Interviewer: What surface of the target does this binder cover?

Designer: The target is a DinB family protein from Phycisphaerae. The 86-residue minibinder lies across several of its helices and the neighboring strands. All structures and binding changes here are computed predictions, not measurements.

Interviewer: The target sequence is: MSTLDQLLAHDAWTTQRLLEACGDLDNERLDRVFDMGPGTVRSTFIHIIGTMEHWADRIAERIRTQPAPDPSATIDDLKRRLEAAAAALRTVAEDVRSSGRGREMMEVTYEGTCYRFTRGIALVHVATHGMHHRAQIINMLRRLGVDHGIEGDAIEWELAGEPMVGAE

The starting binder is: DDFDDFVEELLEAQEEFMREMDKAKGNDEEANEAMAKFYARLAKLAIKKGFFEPNDPDSFFFLFFGFGGDDSDSKLLEAFRRLASQ

This is the structural model for those sequences.
Amino acid sequence: MSTLDQLLAHDAWTTQRLLEACGDLDNERLDRVFDMGPGTVRSTFIHIIGTMEHWADRIAERIRTQPAPDPSATIDDLKRRLEAAAAALRTVAEDVRSSGRGREMMEVTYEGTCYRFTRGIALVHVATHGMHHRAQIINMLRRLGVDHGIEGDAIEWELAGEPMVGAE
Amino acid sequence: DDFDDFVEELLEAQEEFMREMDKAKGNDEEANEAMAKFYARLAKLAIKKGFFEPNDPDSFFFLFFGFGGDDSDSKLLEAFRRLASQ
């Protein structure tokens, strides 16, 4: 398993653990507004998963993608969607590695600016984006008084036996 | 190998980020500083390795934070700009 594959596997697994930790939260706490990130625990999970889906499609050059999860998606809905998104990203990362395209530039034009970056850095972005927003979720959970024991580092994933979200 | 070296340095930066977030304990300013430090390190390294263009940290931040509707926290951006120029 490449270091990038490990990064992506850790990313998805830690998001799944946080979703599981939120399974008993009522809607008031899931939708409590904080001055941080997308604003709520629910919307931040939606943003993590939607970004995974969006970048998987973009890196694979697919022209259709699913819309972001429903703003009222339940934790169980988000768990199911995460499994599919993690599997899709794993497939894309395997295709990029096996075809030798990790150093290949891709382009995105956004609001009149052309950005060029390697497919590899785009995959790294997905994982660091997940890490960033999980840290925001952990902070929100702390303010809510929710104990969960998740620190989110790669050592936790390694000690758990390197689990793969969405694999059977 | 340049990419493998990049990801290894990223793992080190990620560990530092997690330690700093734990120390922040919900303090928004300290959390923003930790996030900005991580992304400044990532941006500078990606640019140095030739993995991203344009070769300026603001473009890196905008693409990966602002693209797709990510929150544009002005305090985070200010901290990022300061740290990326060091």

What does P54I do?

Designer: It ranks far lower than the start. The binder's loop proline rests against target Y115, while isoleucine finds no steady partner, and binder F52 also leaves Y115. Proline's rigidity may help shape this loop, and the start remains the current lead.

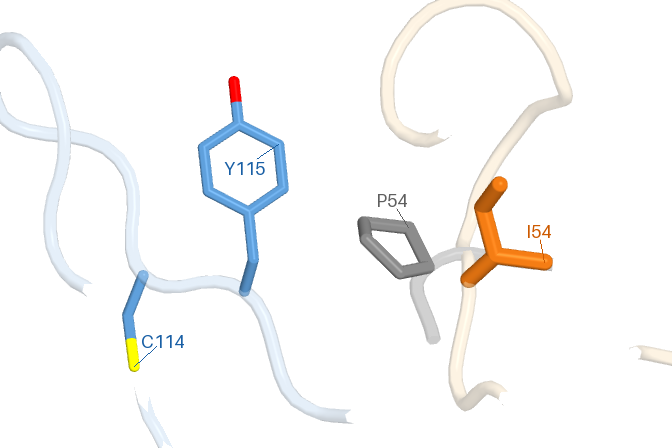
Binder P54I near target C114 and Y115, with the old side chain gray, the new one orange and target residues blue. These views use one predicted model apiece and draw its polar contacts as dashes; the text counts only contacts that most of the models share.

Interviewer: And G26D with G68E?

Designer: The pair is predicted to improve binding and becomes the current lead. In a binder loop, D26 replaces glycine's backbone hydrogen bond to target R143 with salt bridges to R142 and R143. In binder helix 3, G68 only grazes target H47, whereas E68 reaches target W55 and H125 and hydrogen-bonds to both. Each carboxylate finds suitable partners, so neither can take sole credit.

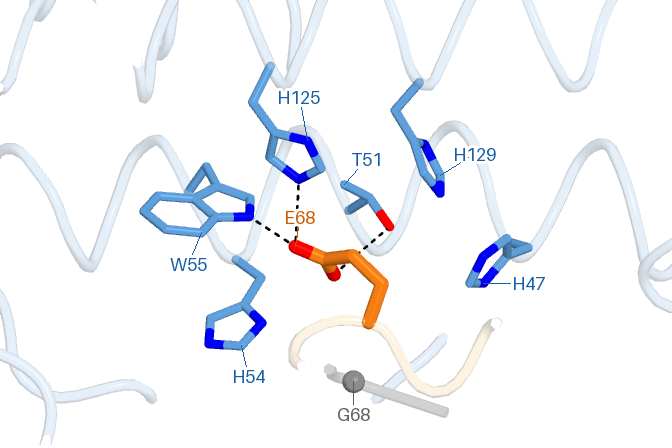
Binder G68E among target H47, T51, W55, H125 and H129.

Interviewer: How about F6Y with F51M?

Designer: This mutant ranks lower than the current lead. In binder helix 1, tyrosine keeps phenylalanine's contacts with target I121 and V124. At loop position 51, methionine keeps target I121 but loses R103 and T118, including the backbone hydrogen bond to T118. That suggests a cost in the loop, though the mutations aren't separated.

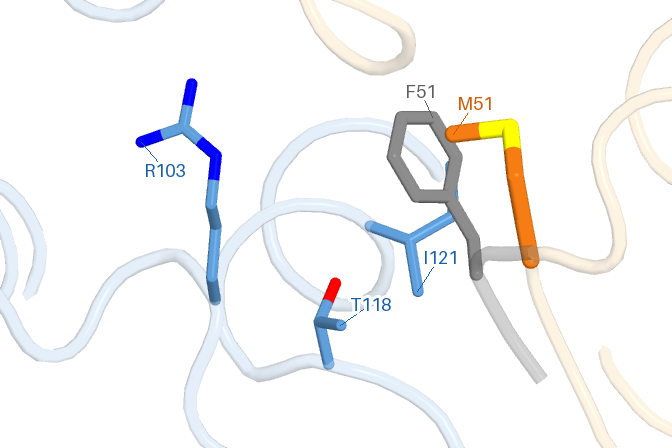
Binder F51M beside target R103, T118 and I121.

Interviewer: What about K25G with F51M?

Designer: The calculation disfavors it. In its loop, binder G25 retains the backbone hydrogen bond to target N139 but drops the one to R142. Binder M51 preserves the backbone bond to target T118, yet lacks the ring's packing against R103 and T118. Either loss could matter.

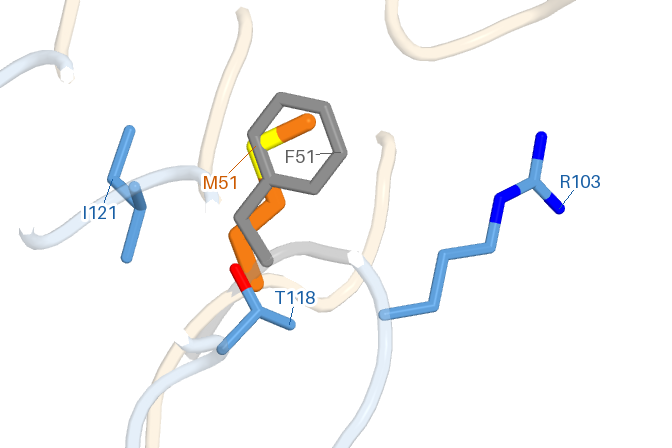
Binder F51M with target R103, T118 and I121.

Interviewer: And F51V with S59L?

Designer: The predicted effect is strongly negative. Valine keeps the backbone bond and touches target I121, but no longer packs against R103 or T118, probably because it is too short. In binder helix 3, L59 meets target Y115 just as serine does, so its share of the drop is unclear.

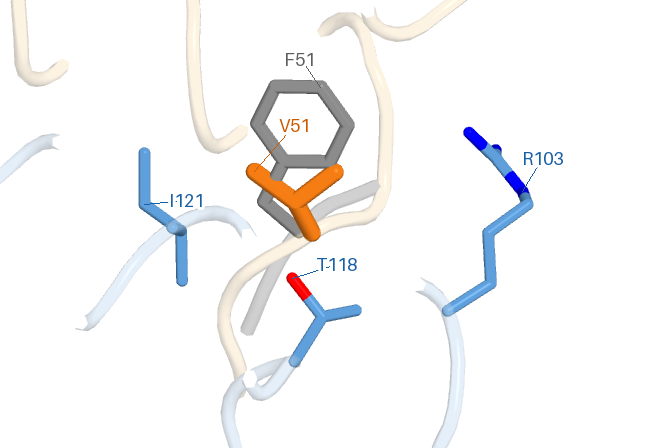
Binder F51V near target R103, T118 and I121.

Interviewer: What happens with F6K and L11I?

Designer: They are predicted to impair binding greatly. Both sit in binder helix 1. F6 covers the hydrophobic target residues I121 and V124, while lysine abandons them and brings a positive charge near target R103. Binder position 11 merely trades glancing contacts with target L7 and A154 for one with T3, so lysine is the likelier cause.

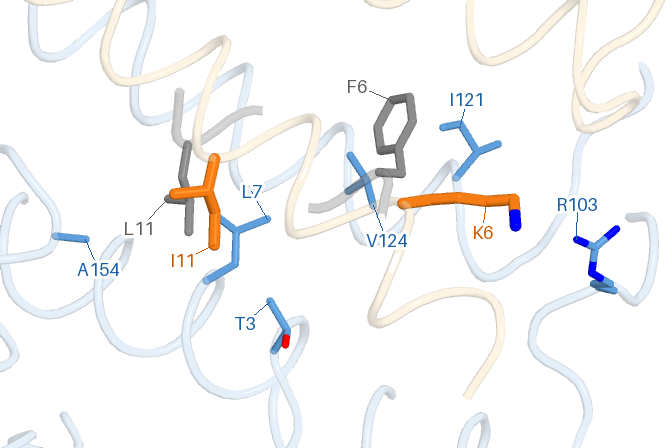
Binder F6K and L11I with target T3, L7, R103, I121, V124 and A154.

Interviewer: And F52E with F64N?

Designer: That mutant ranks far lower. Binder loop residue F52 lies against target F117, whereas glutamate only brushes R116 and F117. In binder helix 3, F64 contacts target H125 and T128, and asparagine holds no lasting contact. Losing aromatic packing at both sites plausibly explains the result.

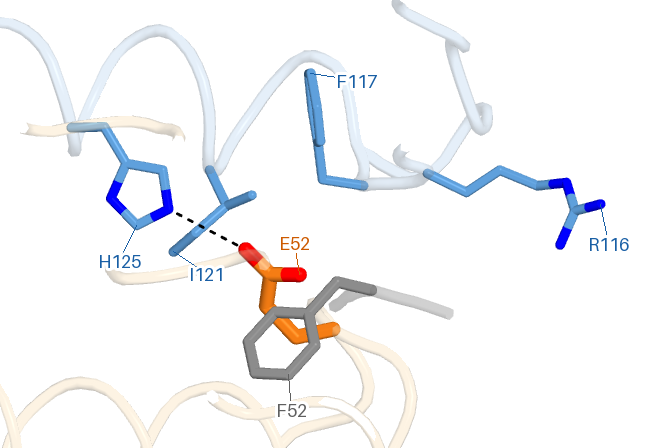
Binder F52E near target R116, F117, I121 and H125.

Interviewer: What does K49N do?

Designer: The predicted effect is neutral, and the current lead stays. K49, in binder helix 2, has a backbone hydrogen bond to target R103, while asparagine makes no stable contact. That bond appears to contribute little.

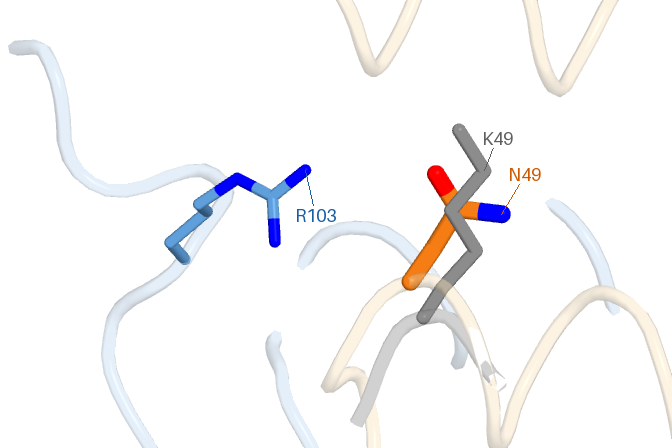
Binder K49N beside target R103.

Interviewer: How does F67D fare?

Designer: It ranks about the same and isn't carried forward. This ring in binder helix 3 rests on target W55, R58 and V108, while aspartate hydrogen-bonds to W55 and H125. Elsewhere, binder F51 and E53 lose their backbone bonds to the target strand, while binder G50 and S59 gain hydrogen bonds to target R103 and R116. The gains and losses may cancel.

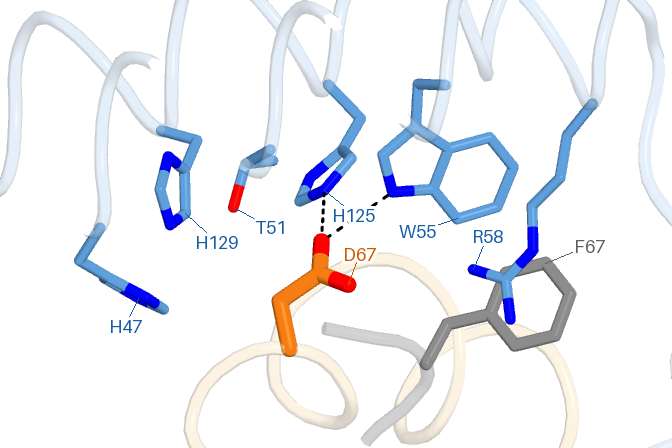
Binder F67D, with the old binder laid onto the new pose, near target W55, R58 and H125.

Interviewer: And F64H?

Designer: It is disfavored by the calculation. Histidine still touches target H125 but loses T128, and binder E53 loses its backbone bond to target R116. As with asparagine, a smaller, more polar side chain seems to fill this site less well than phenylalanine.

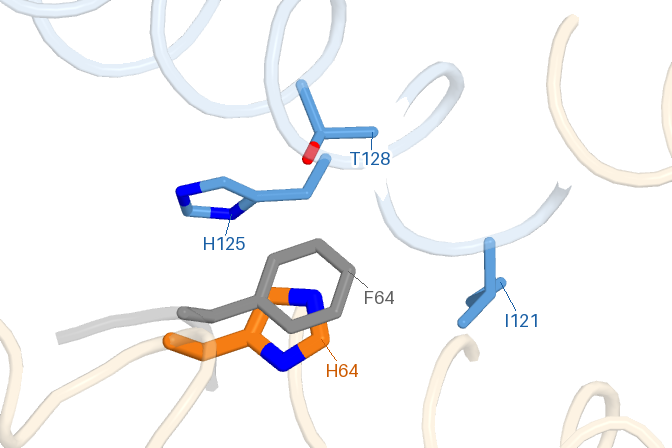
Binder F64H among target I121, H125 and T128.

Interviewer: What about Q14E?

Designer: It ranks higher and joins G26D and G68E in the current lead. In binder helix 1, glutamine simply leans on target M131. Glutamate keeps that contact, forms a salt bridge with target R134, and hydrogen-bonds to target H10 and the backbone of A154. The side chains are nearly the same size, so the gain probably comes from placing a negative charge beside an arginine and hydrogen-bond donors.

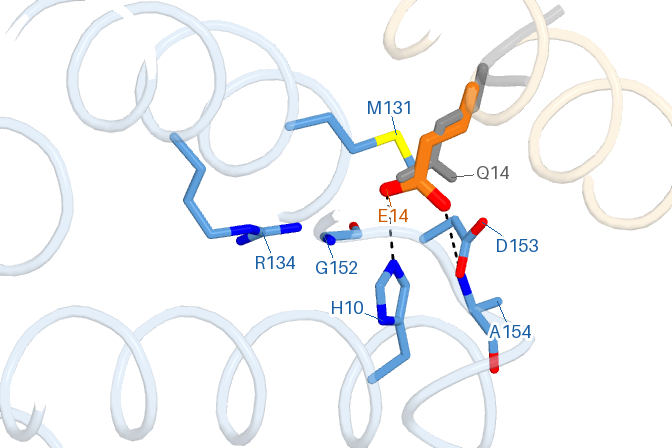
Binder Q14E among target H10, M131, R134 and A154.

Interviewer: And L63A with F65Y?

Designer: The predicted effect is negative. In binder helix 3, L63 nestles among target W55, F117, I121 and H125, while alanine touches only Y115 and F117. Binder Y65 settles against target H132, which F65 hardly reaches, but any benefit seems too small to offset the lost leucine packing.

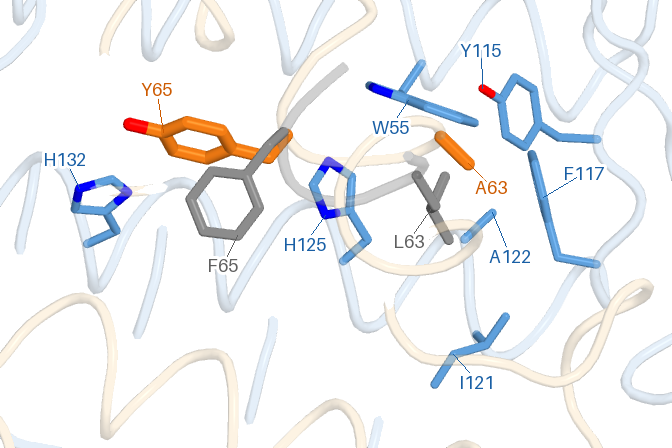
Binder L63A and F65Y with target W55, Y115, F117, I121, H125 and H132.

Interviewer: How does K25G with F51M fare now that the binder carries E14?

Designer: It ranks about level with the current lead, which stays. Binder G25 now keeps the backbone bonds to both target N139 and R142, and binder M51 holds target T118 and I121, losing only R103. Those retained contacts may explain why the same pair is tolerated in this background.

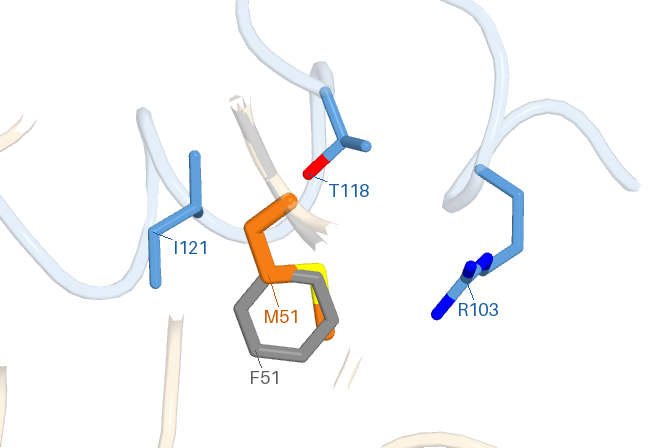
Binder F51M alongside target R103, T118 and I121.

Interviewer: And F51M alone?

Designer: It is predicted to impair binding. Methionine keeps the backbone bond and the contact with target I121, but gives up packing against R103 and T118. Among these mutants, replacing F51 is tolerated only when packing on T118 survives, which suggests the broad ring covers that spot more reliably.

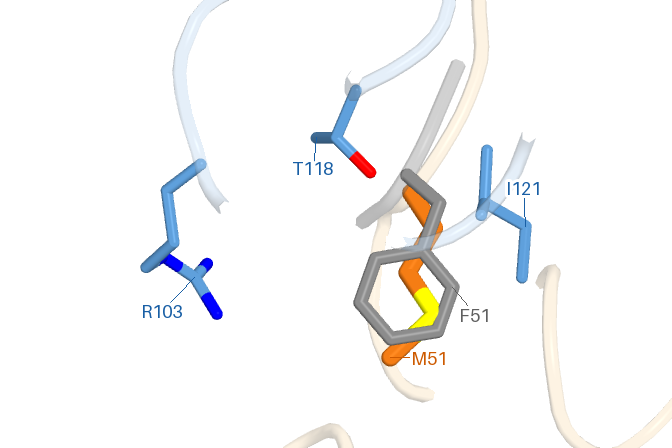
Binder F51M next to target R103, T118 and I121.

Interviewer: What about L63A alone?

Designer: It ranks lower. Alanine keeps target F117 but loses W55, I121 and H125. Shortening this side chain is therefore costly without F65Y, probably because a methyl group cannot fill the space that leucine occupies.

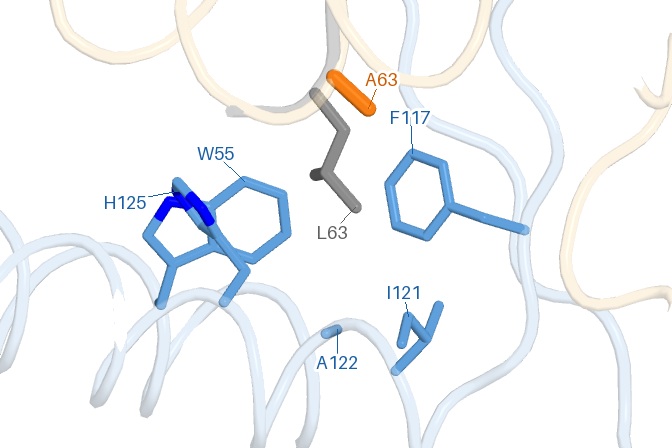
Binder L63A among target W55, F117, I121 and H125.

Interviewer: Which design is best overall?

Designer: The one carrying Q14E, G26D and G68E. It ranks far higher than the start, and its interface is predicted with confidence. Its sequence is: DDFDDFVEELLEAEEEFMREMDKAKDNDEEANEAMAKFYARLAKLAIKKGFFEPNDPDSFFFLFFGFEGDDSDSKLLEAFRRLASQ

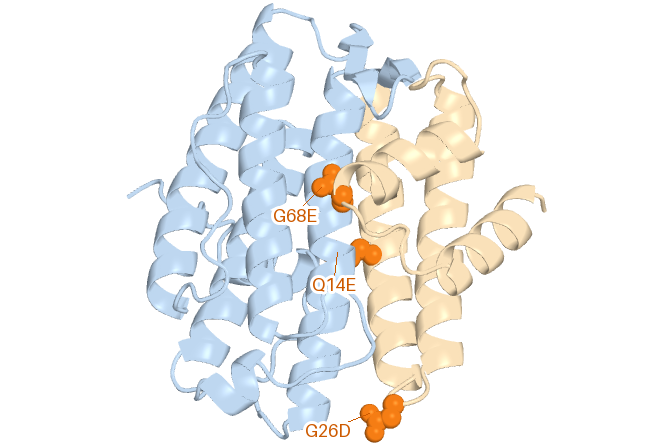
The whole final complex, with the target pale blue, the binder pale orange and the side chains changed by Q14E, G26D and G68E as orange spheres.

Interviewer: So what does this target want from a binder?

Designer: The predictions favor hydrophobic packing supported by well-placed acidic side chains. Binder E14 pairs with target R134 and H10. Binder D26 faces target R142 and R143, and binder E68 hydrogen-bonds to target T51, W55 and H125, though those two mutations are supported only as a pair.

Around target F117, I121, V124 and H125, the predictions favor large nonpolar side chains: binder F51, L63 and F64, and, judging from combined mutations, F6 and F52. They also favor keeping proline at binder position 54, while positions 49 and 67 each tolerate the substitution tried. They generally disfavor shrinking the side chains of that hydrophobic core or making them polar or charged, especially where the new group has no complementary partner.